Researcher: How does a minibinder hold a site where acidic side chains sit among greasy ones, and any polar group it buries must give up water? The target is preprotein translocase subunit SecB from Propionibacteriaceae.

Target sequence: MDVVELLGAVRLVDVRTIQEVAELKLDPAQGNGLSALDETSTDGELTIDINPVHWGARIEIWFRARFETPSANLVAAVAVIYERDIDDEVPEDTRTDFIEKVAIMAAYPYLRGALQGLAGKMRMGTFTLDVLRQGEFTMAASEADDSGQ

Starting binder: SKDYKGKAVKSIRIPFKFEKEEDEDGNPLLVLKVTITIVYEDPDGSEEEKTYYLVYVKNDDGEWVFAYRIDEDN

Folding the sequences together gives this model.
């Protein structure tokens, strides 16, 4: 089966939060309090780890986003859950297509909203929030693989 | 037929960095460089990379505001 056939067979039944963590990188023993935070120019990294759990009649895929800067750590993870009537094998290339084109699009709004909420609670800077706002996962359909038509 | 070697997406990494720049007239810009790397499960660690930039300008109140995005097309 291909991704179009799989998409026609599945029903999204849940997107469930499985983890949220937020902390500022403070160290009172070294005198690193709130005044030491640099919120005007923040380097960092957003990492999304993808862990498929089931590919049978239940399709369950975990998406865990880690947003790390010198001043803070944020983690949000969701499980995206689909159900279908058939418990046959999903081919590896169809699994890849389903993750990149379907499942990540279901997860992304929840991950983005969770990270934005956590960043707000931590009072992180405006430029950091803009990375979260503009960080779309539309590159799942790689631009480098296009024929350039 | 298809020669699929299990190119499953394992992770997506998005490092970002703010850089101070200037426009042609010497006015300050603040540029957020964003690099998106897709890491595949394939043992060679094959990766795809895309870079774009978010450009901020300083308004009359001295605040940084978003102005435009630049995509690398190479």
């Amino acid at each position: 089966m291909d991704v179009v056939e799989l998409l026609g067979a599945v029903r999204l039944v849940d997107v469930r939060t499985i983890q949220e963590v937020a902390e500022l990188k403070l160290d009172p023993a070294q005198g690193n309090g709130l005044s030491a935070l640099d919120e005007t120019s923040t380097d960092g990294e957003l990492t999304i780890d993808i862990n498929p759990v089931h590919w049978g009649a239940r399709i369950e895929i975990w998406f865990r986003a880690r947003f790390e800067t010198p001043s803070a750590n944020l983690v949000a993870a969701v499980a995206v859950i689909y159900e279908r009537d058939i418990d046959d094998e999903v081919p590896e290339d169809t699994r890849t297509d389903f993750i990149e084109k379907v499942a990540i699009m279901a997860a992304y709004p929840y991950l983005r909203g969770a990270l934005q909420g956590l960043a707000g609670k931590m009072r992180m800077g405006t430029f950091t929030l803009d990375v979260l706002r503009q960080g779309e996962f539309t590159m799942a359909a790689s631009e480098a693989d296009d024929s350039g038509q | 037929s298809k020669d699929y070697k299990g190119k499953a997406v394992k992770s997506i990494r998005i490092p970002f960095k703010f850089e101070k720049e200037e426009d042609e007239d010497g006015n300050p810009l603040l540029v957020l460089k964003v690099t998106i790397t897709i890491v595949y499960e394939d043992p060679d660690g094959s990766e795809e990379e895309k870079t774009y930039y978010l450009v901020y300008v300083k308004n009359d109140d001295g605040e940084w505001v978003f102005a435009y995005r630049i995509d690398e097309d190479n």

Modeller: Every structure here, and every gain, loss or tie, is computed rather than measured. The binder's first strand pairs with the backbone of target G44 to I50.

Researcher: Take K to P at position 10 and R to Q at position 13 of the binder.

Modeller: K10 shares a backbone hydrogen bond with target I50, while R13 grazes target E45 to T47. The variant scores below the start, with no reliable pose. Proline lacks an amide hydrogen and may disrupt pairing, though its effect isn't isolated.

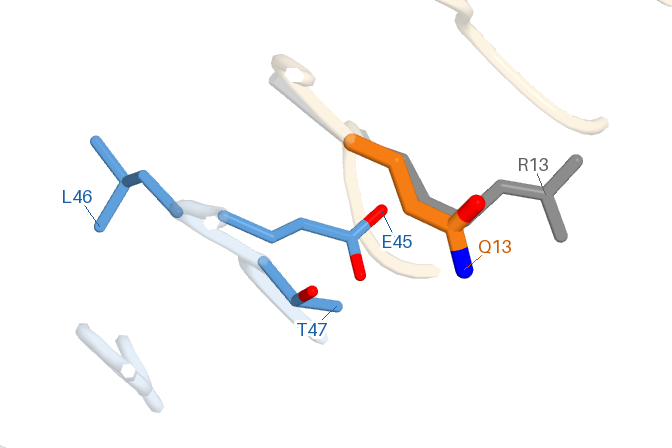
R to Q at position 13, overlaid on the earlier pose, with the old side chain gray, the new orange, and target E45, L46 and T47 blue. Here and below, any dashes link polar atoms that lie close in one sampled model; the description keeps to bonds found in a majority of the models.

Researcher: S to R at position 11, with A to V at position 67?

Modeller: S11 rests against target D49; A67 has no lasting contact. The modelled interaction gets stronger, making this the working design. In a shifted pose, R11 meets target T47 and forms a salt bridge with D49. Charge pairing is a plausible cause, although V67, still without a partner, could contribute.

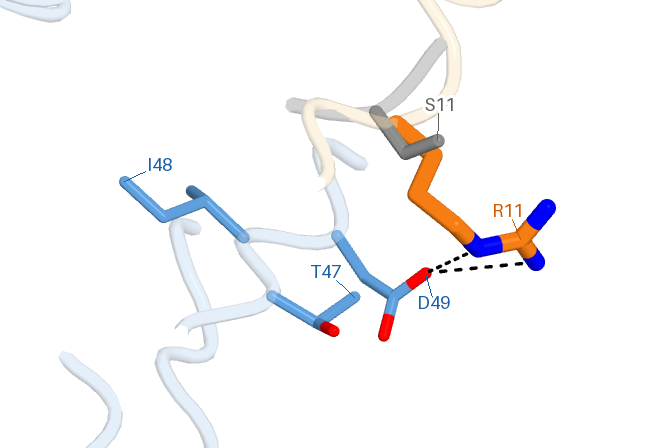
S to R at position 11, beside target T47, I48 and D49.

Researcher: I to L at position 12?

Modeller: I12 pairs with target I48 and touches I50. Predicted affinity is about unchanged, so isoleucine stays. Leucine loses the I50 contact but keeps the backbone bond, which may matter more.

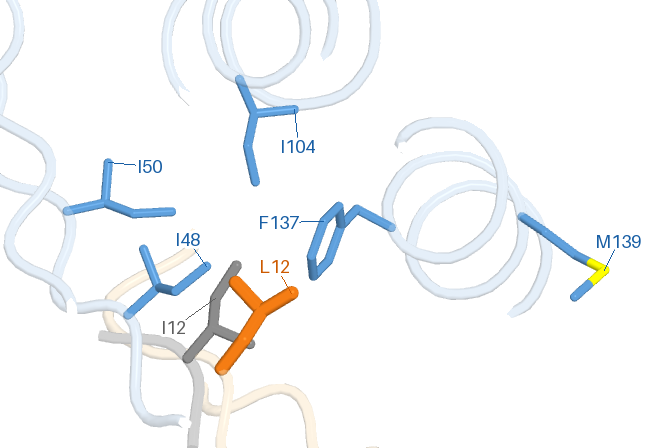
I to L at position 12, near target I48 and I50.

Researcher: P to L at position 15, plus Y to E at position 40?

Modeller: P15 lies against target E45, and Y40 hydrogen-bonds to target E100. This scores below the working design. L15 still meets E45, but E40 brings a negative charge near E100, suggesting repulsion.

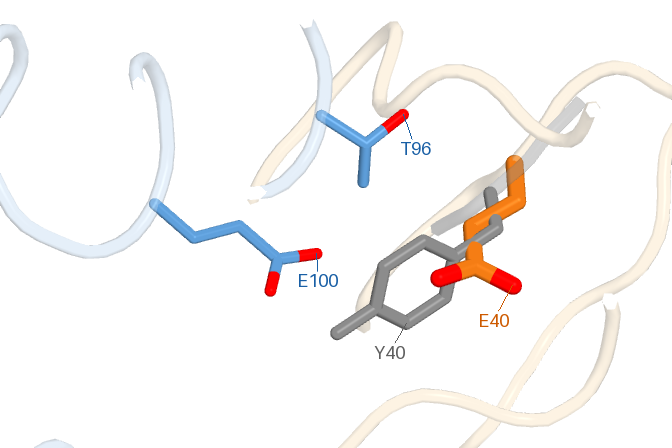
Y to E at position 40, with target T96 and E100.

Researcher: R to T at position 13 and I to R at position 36?

Modeller: R13 forms a salt bridge with target E45; I36 touches target T138. The pair is expected to reduce affinity. The binder shifts, with T13 against E45 and R36 against target M139. Losing the charge pair or crowding arginine among nonpolar groups could be responsible.

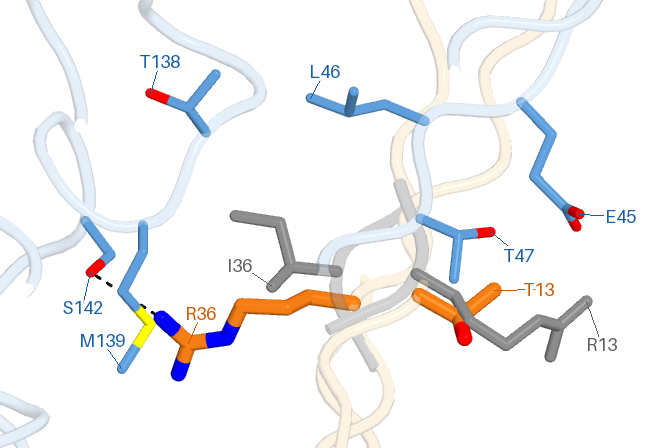
R to T at position 13 and I to R at position 36, near target E45, T138 and M139.

Researcher: K to R at position 10?

Modeller: K10 pairs with target I50. The variant scores about level and is set aside. Despite a shifted pose, arginine keeps that bond, presumably because it needs only the backbone.

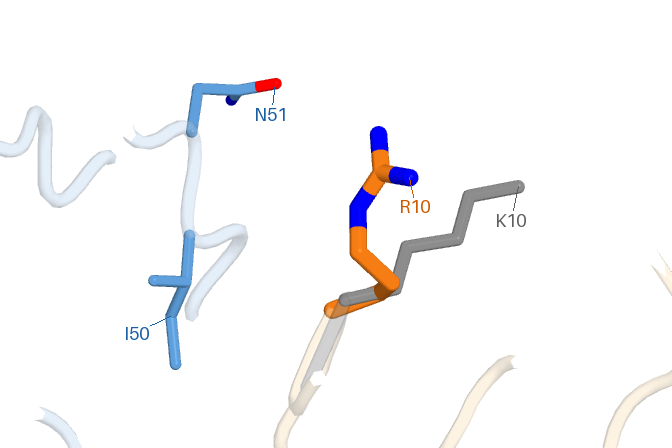
K to R at position 10, beside target I50 and N51.

Researcher: K to Y at position 2, with F to K at position 16?

Modeller: K2 has no stable partner, whereas F16 pairs with target G44 and nestles against F67, F127 and V131. This is expected to be a far weaker binder, and its placement is uncertain. A charge in that hydrophobic patch is the likelier culprit.

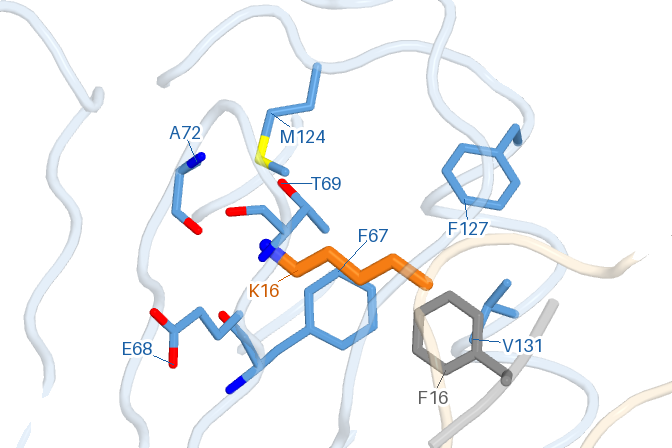
F to K at position 16, overlaid on the earlier pose near target F67, F127 and V131.

Researcher: R to H at position 13 and I to T at position 14?

Modeller: R13 bridges to target E45; I14 pairs with and leans on target L46. The modelled interaction gets much weaker. The pose moves, though H13 hydrogen-bonds to E45 and T14 retains the L46 contacts. Reduced charge attraction and nonpolar surface may both count.

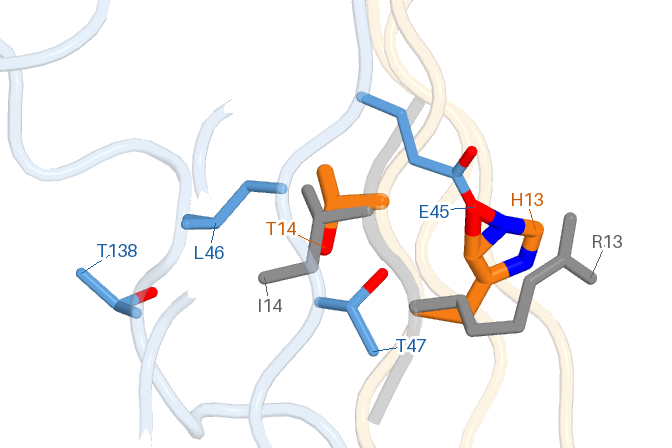
R to H at position 13 and I to T at position 14, with target E45 and L46.

Researcher: K to Y at position 5, plus F to L at position 16?

Modeller: K5 touches target D93, and F16 occupies the hydrophobic patch. The variant scores below the working design. In a shifted pose, Y5 lacks a steady partner, while L16 keeps the backbone bond and meets target T128 and L132 but not F67. Leucine may fill the patch less well.

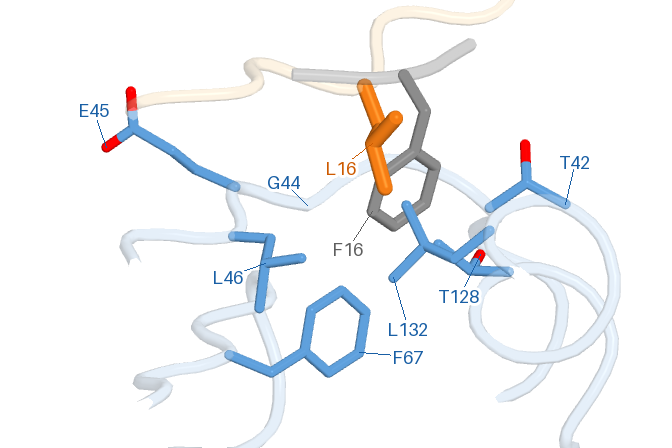
F to L at position 16, among target F67, T128 and L132.

Researcher: V to L at position 9?

Modeller: V9 sits against target I50 and E100. This substitution is expected to enhance affinity and is carried forward. Leucine keeps both contacts and reaches target I99, so its extra length probably improves packing.

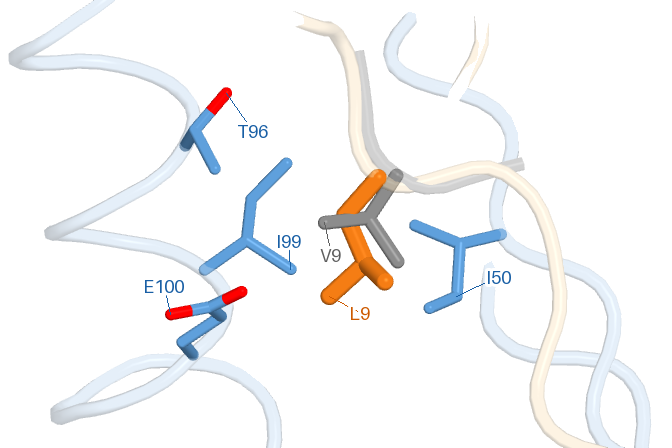
V to L at position 9, with target I50, I99 and E100.

Researcher: A to R at position 8 and K to Y at position 17?

Modeller: A8 skims target E92 and T96; K17 contacts target D43. The prediction hardly changes, and neither is kept. R8 hydrogen-bonds to the target's I50 backbone and Y17 stays against D43, but contacts lost by binder R11 and Y52 may offset the new bond.

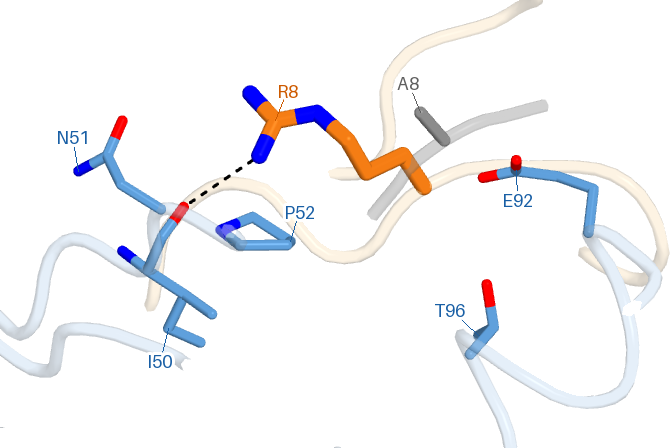
A to R at position 8, near target I50, E92 and T96.

Researcher: P to I at position 15, with F to E at position 18?

Modeller: P15 touches target E45; F18 pairs with target T42 and contacts F127 and V131. This scores above the working design and replaces it. I15 stays on E45, while E18 hydrogen-bonds to T42 and, through its backbone, target D43. The pose shifts, bringing binder I14 against target L132 and F137. That reseating may help, but neither substitution earns separate credit.

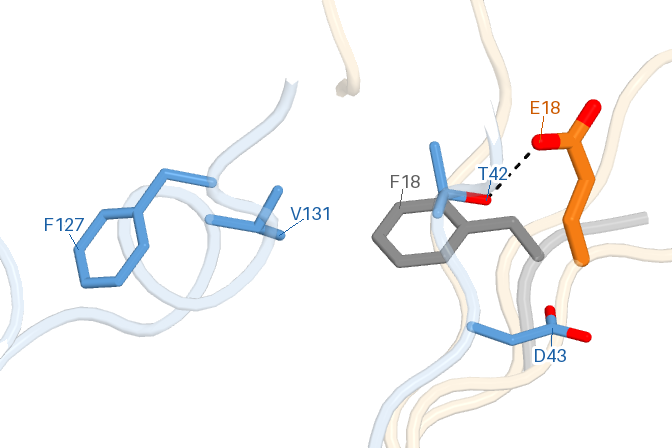
F to E at position 18, with target T42, D43, F127 and V131.

Researcher: L to A at position 9 and Y to L at position 56?

Modeller: L9 contacts target I50, I99 and E100; Y56 touches target V131 and hydrogen-bonds to E136. The variant scores far below the working design. Both smaller residues only brush the target as the pose moves, probably leaving gaps.

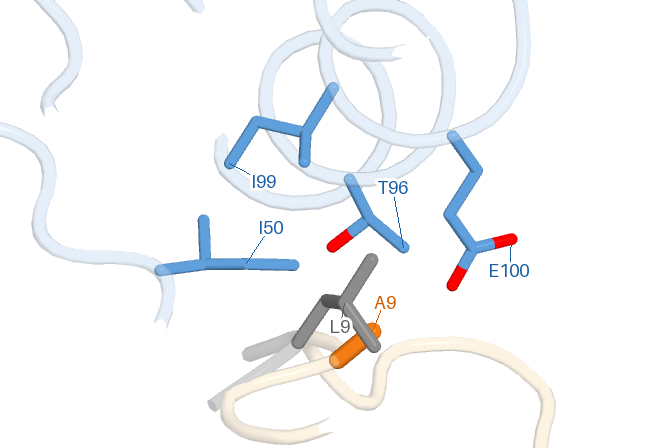
L to A at position 9, near target I50, I99 and E100.

Researcher: L to R at position 32, plus D to E at position 71?

Modeller: L32 rests on target T128 and V131; D71 has no persistent contact. The modelled interaction gets weaker. The binder shifts, R32 scarcely reaches V131, and E71 remains unengaged. Lost nonpolar packing is the likely cost.

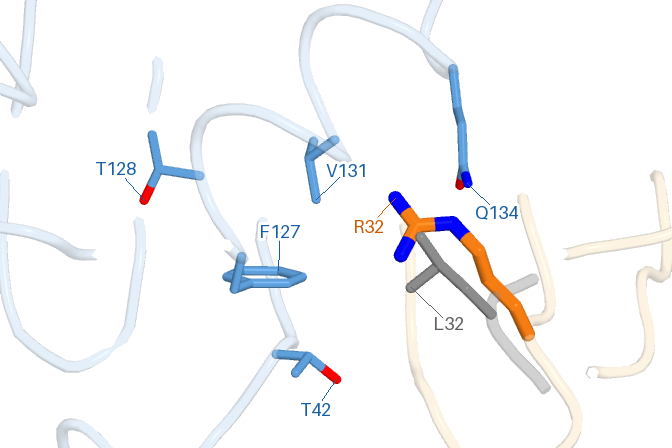
L to R at position 32, beside target T128 and V131.

Researcher: L to K at position 9 and L to I at position 32?

Modeller: L9 lies against target I50, I99 and E100, and L32 against target T128 and V131. These are expected to reduce affinity sharply. In a shifted pose, K9 gains a salt bridge to E100 but leaves both isoleucines, while I32 makes only glancing contact. The charge pair apparently cannot repay the lost packing.

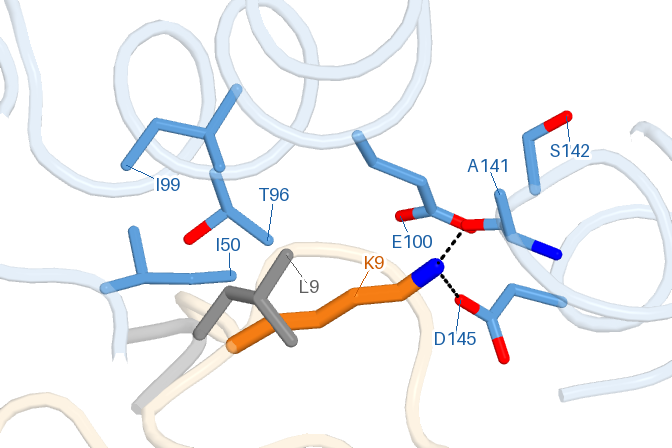
L to K at position 9, among target I50, I99, E100 and A141.

Researcher: I to V at position 36, with S to T at position 46?

Modeller: I36 touches target F137; S46 has no regular partner. The variant scores about the same, so the working design stands. Neither new residue holds a contact, suggesting this touch on F137 is dispensable.

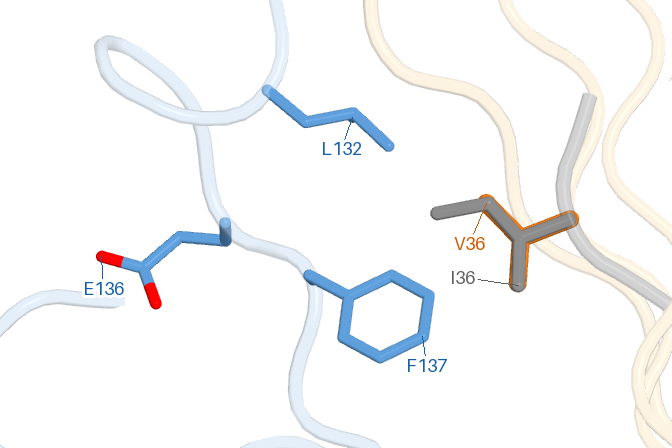
I to V at position 36, near target L132, E136 and F137.

Researcher: K to D at position 5 and K to H at position 17?

Modeller: K5 grazes target D93, and K17 now forms a salt bridge with target D43. This is expected to be a stronger binder, and both are kept. The D5 backbone hydrogen-bonds to D93, and H17 to D43. Binder K2 also bridges to target E100, and binder Y4 bonds to D93. A better-seated loop may outweigh binder D3 approaching the like-charged D93, though the substitutions' effects aren't separated.

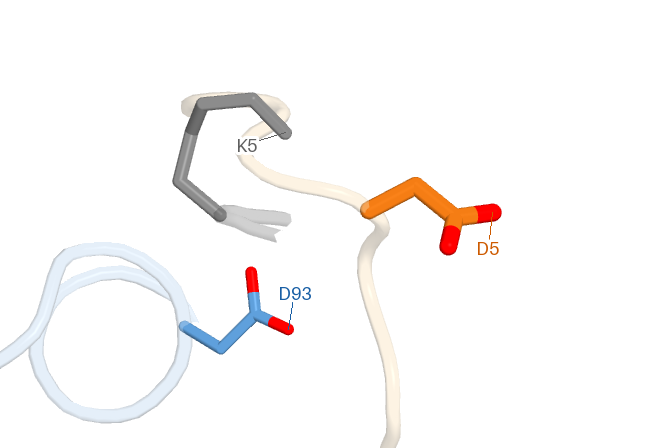
K to D at position 5 beside target D93, with the old binder overlaid on the new pose.

Researcher: Which design is best overall?

Modeller: That variant, which scores far above the start and has a confidently predicted interface. It carries the new residues D5, L9, R11, I15, H17, E18 and V67.

Its sequence: SKDYDGKALKRIRIIFHEEKEEDEDGNPLLVLKVTITIVYEDPDGSEEEKTYYLVYVKNDDGEWVFVYRIDEDN

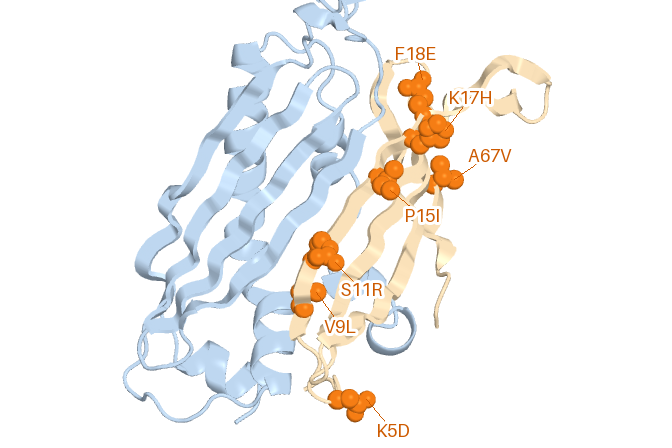
The final complex, with target pale blue, binder pale orange, and side chains differing from the start as orange spheres.

Researcher: So what does this target want?

Modeller: The predictions favor a strand paired through the backbone at binder positions 10, 12, 14 and 16, with hydrophobic support: leucine at 9, the best-isolated gain, and probably isoleucine at 14, phenylalanine at 16, leucine at 32 and tyrosine at 56. Around these they favor polar partners, with arginine at 11 facing target D49 and hydrogen bonds from positions 17, 18, 40 and the opening loop.

They argue against proline at 10, an acid at 40, and small or charged residues at the hydrophobic anchors, though these warnings come from paired substitutions. Acidic as this site is, the predictions do not favor positive charge at the expense of packing.